# Fitting a nanobody to a Rhodobacterales toxin

How does a binder grip a surface that mixes oily side chains with charges of both signs? Covering nonpolar groups releases water and usually helps, while burying a charge without a partner is costly. The helices and loops of our target, a toxin from Rhodobacterales, pose this problem to a nanobody.

Target sequence: MADPRWVIRPAARADLAAIWRYGLETWGEAQADAYADSLFALFDLLADFPEMARERSEFTPPVRIHPSGAHLVIYRLEQGCPDILRILHARQDLTAYLSE

Starting nanobody: QWQLVESGGGLVQAGGSLRLSCTASGFRFRFADEGWYRQTAGNEREWVALIVNPRRITYADSVKGRFTISRDNAKNTVYLQMNSLKPEDTAVYYCTAEFSISPDTKLRYWGQGTPVTVSS

Predicted complex (target, then binder):
């Protein structure tokens, strides 16, 4: 059994589902699926280049942030593997969502 | 209107093969953990094969090497290829999916089941 190239936390899975549902209601199924495909393609890219986004120490704990469309993919590295923490709209206040 | 619809069950002789299909509507399998359970009369449902997203696949020991689970994201469909079937594989096979609706809340859905009978 092959290990996953990236993993996704429950909060980020919920973010994905909400993003897809919004797209379905706003633009239709094909566009919602295409947007989700672009997010999954980014996750695969992050697995290939885990450090492409710099670590942001202004957050506690530090995170890495990469844009995708209207959203930001928030991740950390766990033993070199991307761990997708959240997928937040680019206009959201990240401090409110990432504070521990 | 979230639904799971199974198909592909039937009667087959021991040693034969069947391919089960499960199509989802109202949500996407790629956002969920999904798979197959089976149930014999008078017993609890037992897991058979699961896809735990992103791509981790696990099988019950009794079916390893004989059954293969796969997913077609474009068709939003999960498959169970069952080879080298044995009479003890006779059961009603249920498709299932579990997905998060919020960080703390998960829902699990079940199909109505598709019967498989393996004759000796």
């Amino acid at each position: 059994m092959a290990d996953p190239r990236w993993v996704i936390r429950p909060a980020a899975r919920a973010d994905l589902a909400a993003i897809w549902r919004y797209g379905l209601e706003t633009w239709g199924e094909a566009q919602a699926d295409a947007y989700a495909d672009s997010l999954f393609a980014l996750f695969d890219l992050l697995a290939d280049f885990p450090e492409m986004a710099r670590e942001r120490s202004e957050f506690t704990p530090p995170v890495r942030i990469h844009p995708s469309g209207a959203h930001l993919v928030i991740y950390r590295l766990e033993q070199g593997c991307p761990d997708i923490l959240r997928i937040l709209h680019a206009r959201q206040d990240l401090t409110a969502y990432l504070s521990e | 209107q979230w639904q799971l619809v199974e198909s592909g069950g039937g009667l087959v002789q021991a040693g034969g093969s069947l391919r089960l299909s499960c199509t989802a509507s109202g949500f996407r399998f790629r956002f969920a953990d999904e798979g197959w359970y089976r149930q014999t009369a008078g017993n609890e449902r037992e897991w058979v094969a699961l896809i735990v997203n992103p791509r981790r696949i696990t099988y019950a020991d009794s079916v390893k090497g004989r059954f293969t689970i796969s997913r077609d994201n474009a068709k939003n469909t999960v498959y169970l290829q069952m080879n080298s079937l044995k009479p003890e594989d006779t059961a009603v096979y249920y498709c299932t999916a579990e997905f998060s609706i919020s960080p703390d809340t998960k829902l699990r859905y079940w199909g109505q089941g598709t019967p498989v009978t393996v004759s000796s």

All structures and outcomes here are computed rather than measured, with each edit's effect inferred from a predicted interface. Numbering runs sequentially along each chain, without an antibody scheme. Each mutant is made from, and compared with, the best design so far, called the parent sequence.

## F27I/D33Q

Problem: The starting nanobody has no reliable placement on the toxin, so we cannot assign contacts to its Phe27 and Asp33 in CDR1, the first binding loop. Does F27I/D33Q affect predicted binding?

Solution: It seems to: predicted binding weakens. The mutant cannot be placed reliably either, and neither edit can be blamed alone.

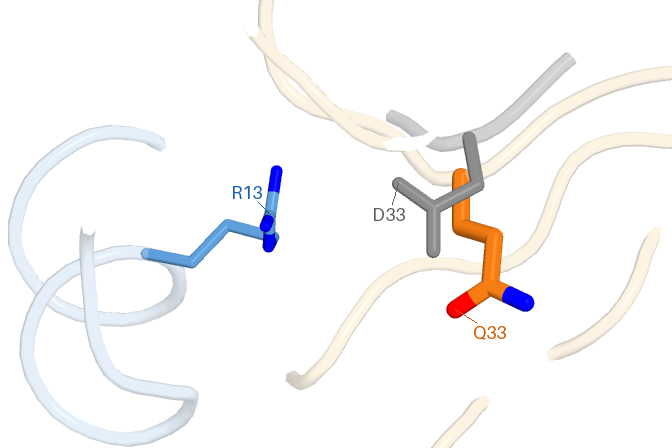
D33Q is shown with target Arg13, with the old side chain gray, the new one orange and target residues blue. Each close-up shows one of several predicted models, with close polar atoms joined by dashes; a bond that most other predictions lack is treated as absent in the text.

## R30N

Problem: R30N replaces a CDR1 arginine, its partners unknown, with a short neutral amide. Should we expect better or worse binding?

Solution: Worse than the parent sequence, by prediction. Length and positive charge both go, but without a settled complex we cannot say which matters.

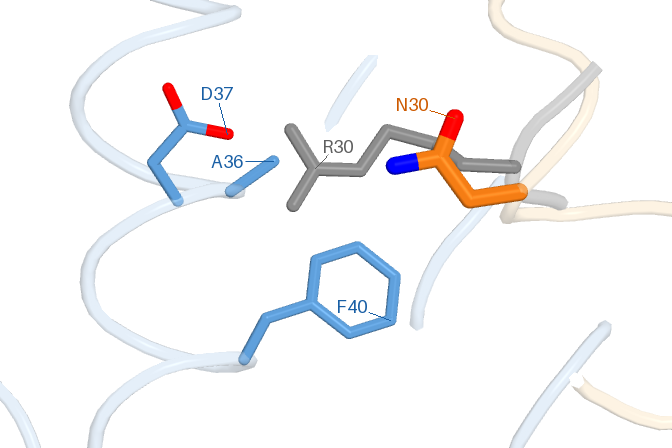
R30N is shown with target Ala36, Asp37 and Phe40.

## D33I

Problem: D33I gives binder Asp33, still without assigned contacts, a branched hydrocarbon side chain. Would modelled binding be weaker or stronger?

Solution: Weaker, the prediction says. No dependable arrangement emerges to explain why.

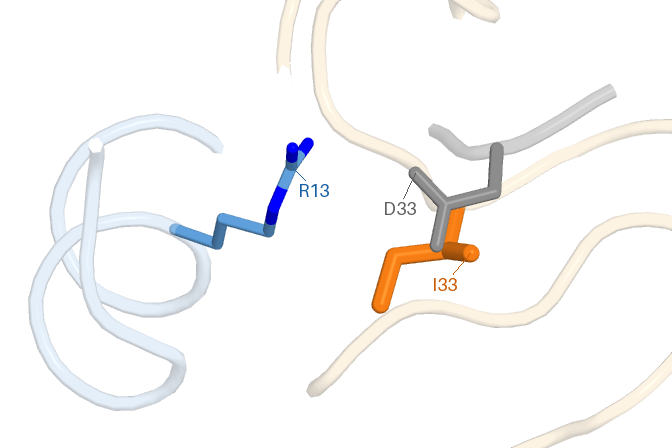
D33I is shown with target Arg13.

## D33G

Problem: D33G removes that same side chain and frees the backbone. Is the nanobody likely to become stickier?

Solution: No, it is predicted to be less sticky, and its placement stays uncertain. Since both isoleucine and glycine fall short, aspartate itself may contribute something.

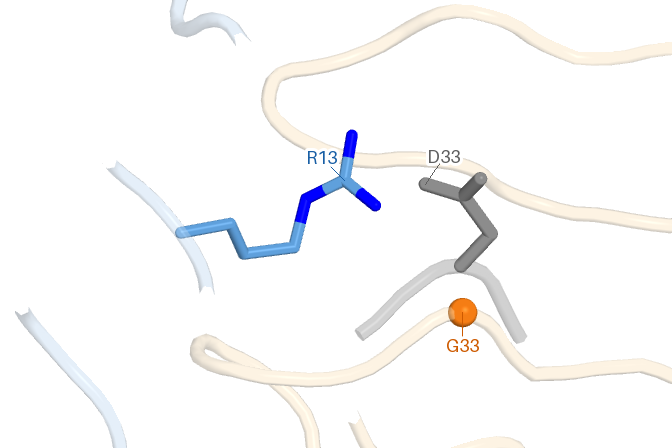
D33G is shown with target Arg13.

## N53I/P103A

Problem: Binder Asn53 in CDR2 and Pro103 in CDR3 have no established partners. Does N53I/P103A change computed binding?

Solution: Apparently so: computed binding improves, and both edits carry forward. The nanobody now has a defined position, with Ile53 against target Ile8 and Arg13, and Ala103 against target Ala11. Isoleucine may supply useful nonpolar surface, and losing proline may relax CDR3, but we cannot divide the credit.

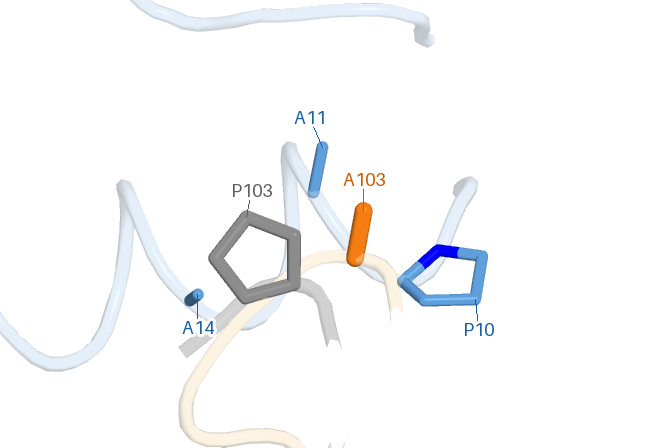
P103A is shown with target Pro10, Ala11 and Ala14.

## F31E

Problem: Phe31 in CDR1 nestles among target Leu16, Trp20, Ala36 and Phe40. Would F31E be predicted to bind better or worse than the parent sequence?

Solution: Far worse, by prediction, and the complex loses its defined arrangement. A carboxylate probably pays heavily to leave water for this hydrophobic patch.

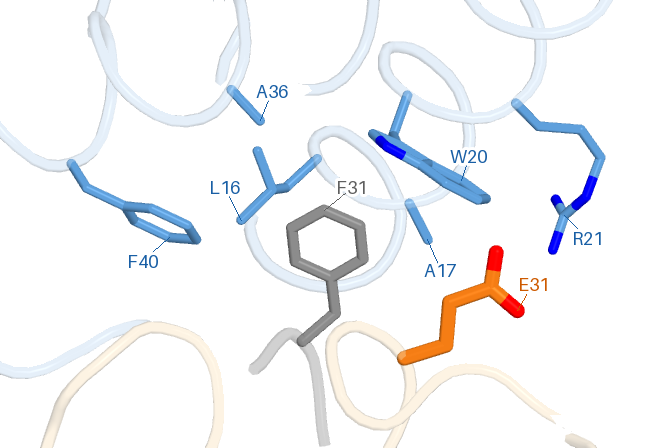
F31E is shown with target Leu16, Trp20, Ala36 and Phe40.

## D33Y

Problem: Binder Asp33 now forms a salt bridge with target Arg13. Should D33Y make modelled binding weaker or stronger?

Solution: Much weaker in the prediction, with no trustworthy placement left. Tyrosine, like glutamine, isoleucine and glycine, lacks the negative charge, which suggests that the pairing with Arg13 matters.

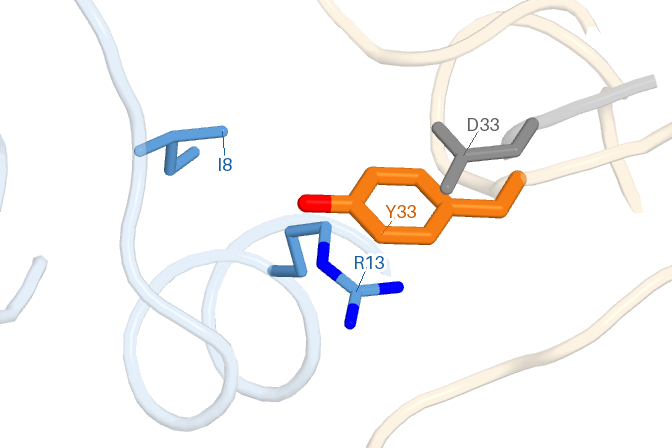
D33Y is shown with target Ile8 and Arg13.

## S100Y

Problem: Ser100 in CDR3 rests against target Pro10 and Arg13. Is S100Y likely to make the binder stickier?

Solution: Yes, it is predicted to be stickier, and the edit is kept. Tyr100 retains both neighbours and reaches target Ala14. Its broad ring plausibly covers more of the helix than serine can.

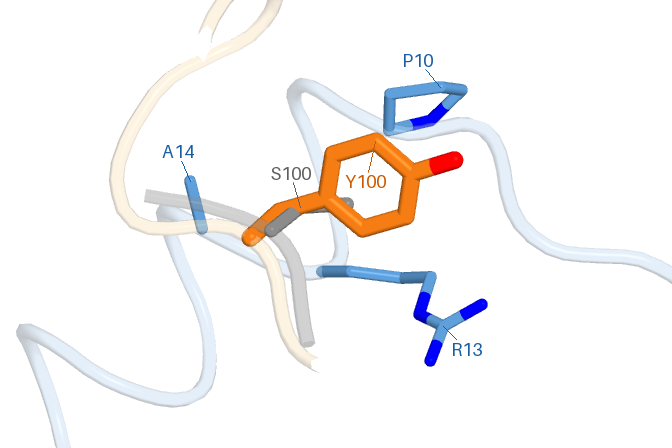
S100Y is shown with target Pro10, Arg13 and Ala14.

## R30L

Problem: Binder Arg30 makes a salt bridge with target Asp37 and leans on Phe40. Does R30L affect predicted binding?

Solution: It seems to: predicted binding weakens. Leucine still meets Phe40 but cannot pair with Asp37, the likely cost. Elsewhere, binder Arg28 loses its packing against target Glu29. A new backbone hydrogen bond from binder Gly26 to target Arg21, and contact between binder Ile53 and target Phe40, do not compensate.

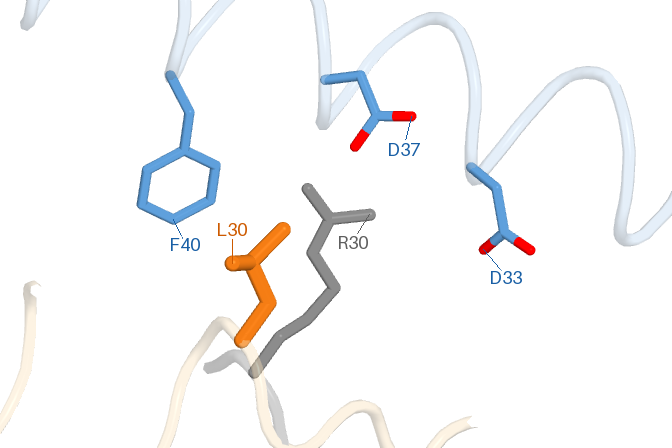
R30L is shown with target Asp33, Asp37 and Phe40.

## A32D

Problem: Ala32 in CDR1 only grazes target Arg13. Should we expect A32D to bind better or worse?

Solution: Far worse than the parent sequence, as computed. Asp32 also just grazes Arg13, so the contacts do not explain the drop. A nearby opposite charge does not guarantee a salt bridge.

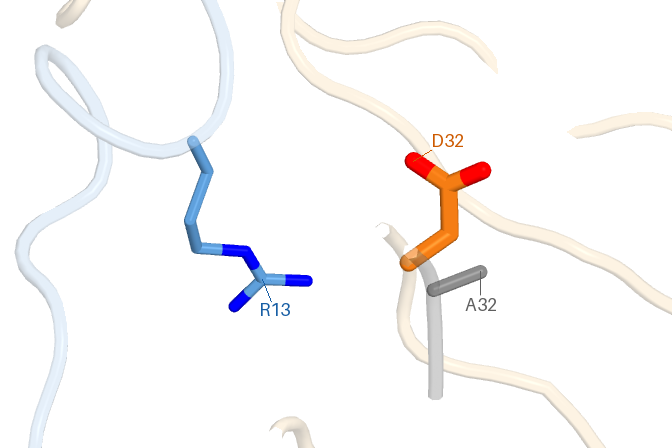
A32D is shown with target Arg13.

## R56E

Problem: Arg56 in CDR2 has no lasting contact with the toxin. Would reversing its charge with R56E weaken or strengthen modelled binding?

Solution: Probably neither; the predictions are roughly equal, and the parent sequence stays. Glu56 finds no steady partner either, which may explain the tolerance.

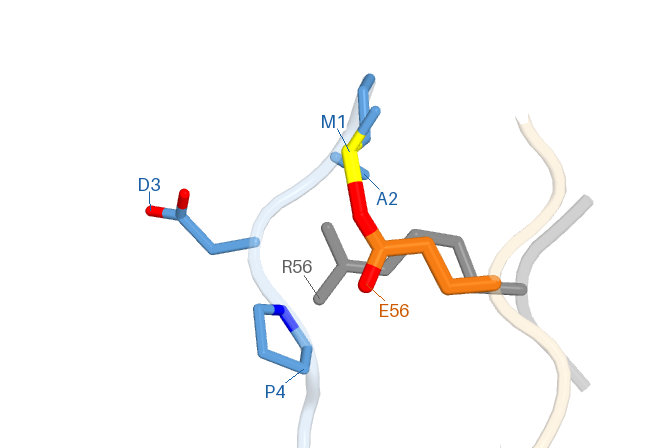
R56E is shown with target Met1, Ala2, Asp3 and Pro4.

## R30N in the current parent sequence

Problem: With binder Arg30 now seen engaging target Asp37 and Phe40, is R30N likely to make the nanobody stickier?

Solution: No, it is predicted to be far less sticky. Asn30 touches Phe40, but the salt bridge is gone. As with leucine, binder Gly26 gains its hydrogen bond to target Arg21, and binder Arg28 loses packing against target Glu29. The larger penalty may arise because a polar amide suits Phe40 less than leucine does.

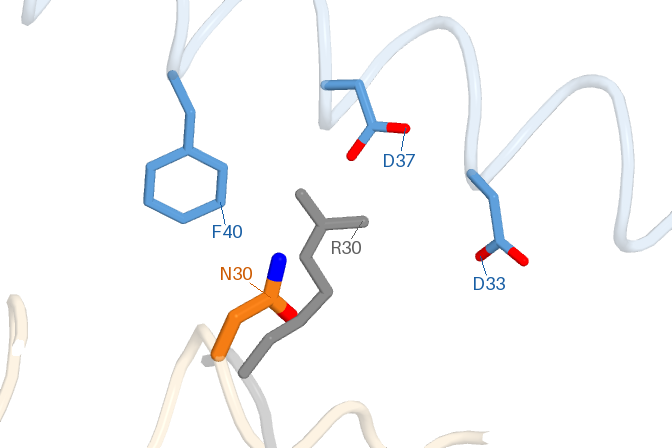
R30N is shown with target Asp33, Asp37 and Phe40.

## R56I/T58I

Problem: Neither Arg56 nor Thr58 in CDR2 steadily touches the toxin. Does R56I/T58I alter computed binding?

Solution: It doesn't appear to: the prediction is about the same, and neither edit is kept. Ile56 reaches target Pro4, while Ile58 finds no regular partner. An added contact need not bring a benefit.

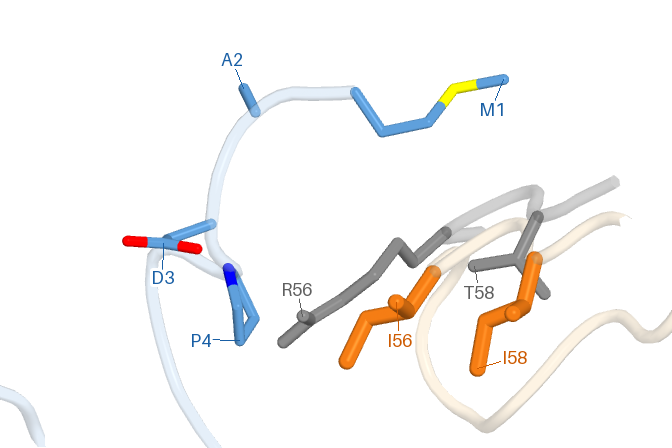
R56I/T58I is shown with target Met1, Ala2, Asp3 and Pro4.

## P54T

Problem: Pro54 in CDR2 lies against Trp6 in a target loop. Would P54T be expected to bind better or worse than the parent sequence?

Solution: Far better, by prediction, and the edit carries forward. Thr54 touches target Pro4 as well as Trp6, and neighbouring binder Ile53 gains target Phe40. Releasing proline's backbone constraint may let CDR2 settle more closely.

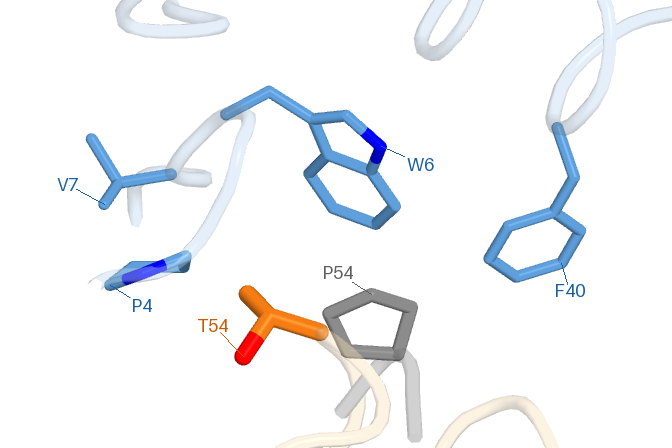
P54T is shown with target Pro4, Trp6, Val7 and Phe40.

## T54P/S102Y

Problem: Binder Thr54 contacts target Pro4 and Trp6, while Ser102 in CDR3 brushes target Pro10 and Ala14. Would T54P/S102Y give weaker or stronger modelled binding?

Solution: Much weaker, the prediction says. Pro54 keeps only Trp6, binder Ile53 loses target Phe40, and Tyr102 merely skims Ala14. Restoring proline undoes the previous gain and could account for the drop, leaving the effect of S102Y unknown.

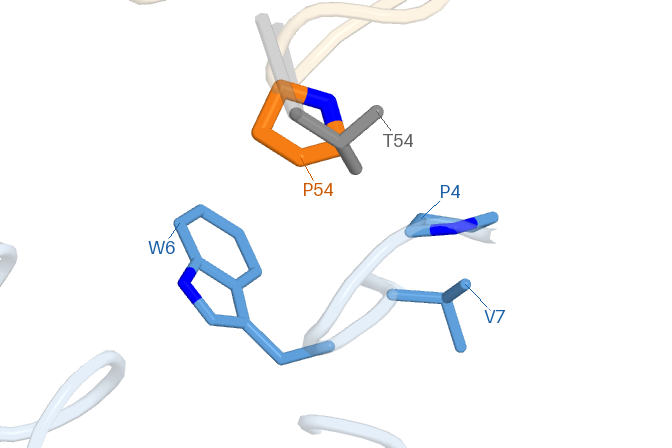
T54P is shown with target Pro4, Trp6 and Val7.

## F31V

Problem: Binder Phe31 spans target Leu16, Trp20, Ala36 and Phe40. Is F31V, smaller but still nonpolar, likely to make the nanobody stickier?

Solution: No, it is expected to be less sticky. Val31 keeps Leu16 and Phe40 but misses Trp20 and Ala36. Binder Ile53 also loses target Ile8, while binder Arg28 gains packing against target Asp33. The penalty is milder than glutamate's, suggesting that this patch rewards both nonpolar character and size.

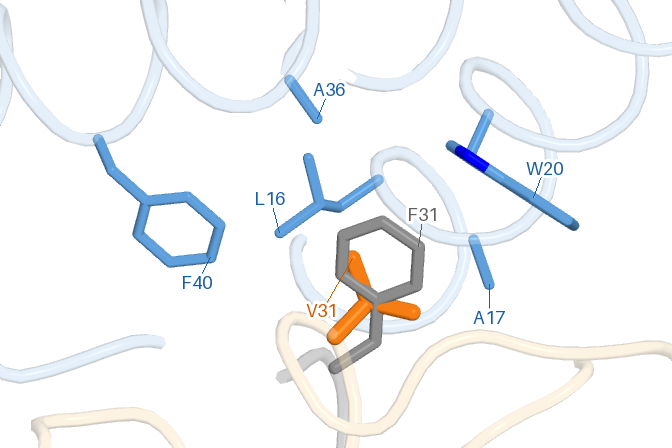
F31V is shown with target Leu16, Trp20, Ala36 and Phe40.

## What this target wants

The best design carries N53I/P54T/S100Y/P103A and is predicted to bind far better than the start, with a confidently modelled interface.

Final sequence: QWQLVESGGGLVQAGGSLRLSCTASGFRFRFADEGWYRQTAGNEREWVALIVITRRITYADSVKGRFTISRDNAKNTVYLQMNSLKPEDTAVYYCTAEFYISADTKLRYWGQGTPVTVSS

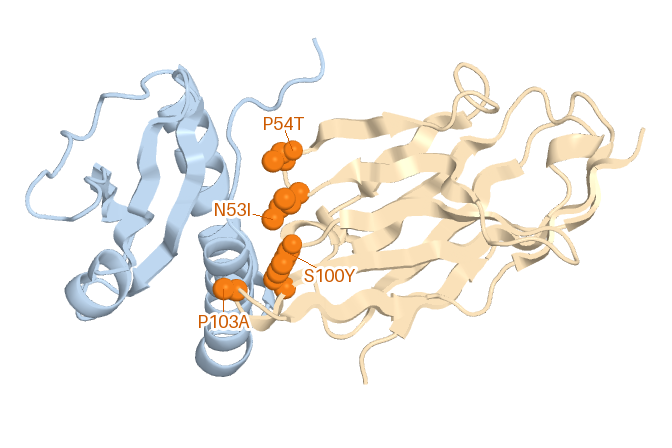
The final complex is shown with the target pale blue, the binder pale orange and the side chains that differ from the start as orange spheres.

The predictions favor a large hydrophobic side chain at binder position 31, where phenylalanine meets target Leu16, Trp20, Ala36 and Phe40. Beside it they favor matched charges: binder Arg30 with target Asp37, and binder Asp33 with target Arg13.

In CDR2 they favor threonine over proline at 54, against target Pro4 and Trp6, and in CDR3 a tyrosine at 100, which in the final complex covers target Pro10 and Arg13. Nonpolar Ile53, against target Ile8, Arg13 and Phe40, and small Ala103, against target Ala11, are supported only as a pair.

Other modelled contacts remain untested by edits. Binder Arg28 pairs with target Glu29 and Asp33 and lies against Trp20, and the backbone of binder Gly26 hydrogen-bonds to target Arg21. Binder Arg55 pairs with target Asp44, though it sits near the like charge of target Arg5.

Binder position 56 appears tolerant. The predictions argue against acids at 31 or 32, a smaller side chain at 31, proline at 54, and removing the charge at 30 or 33.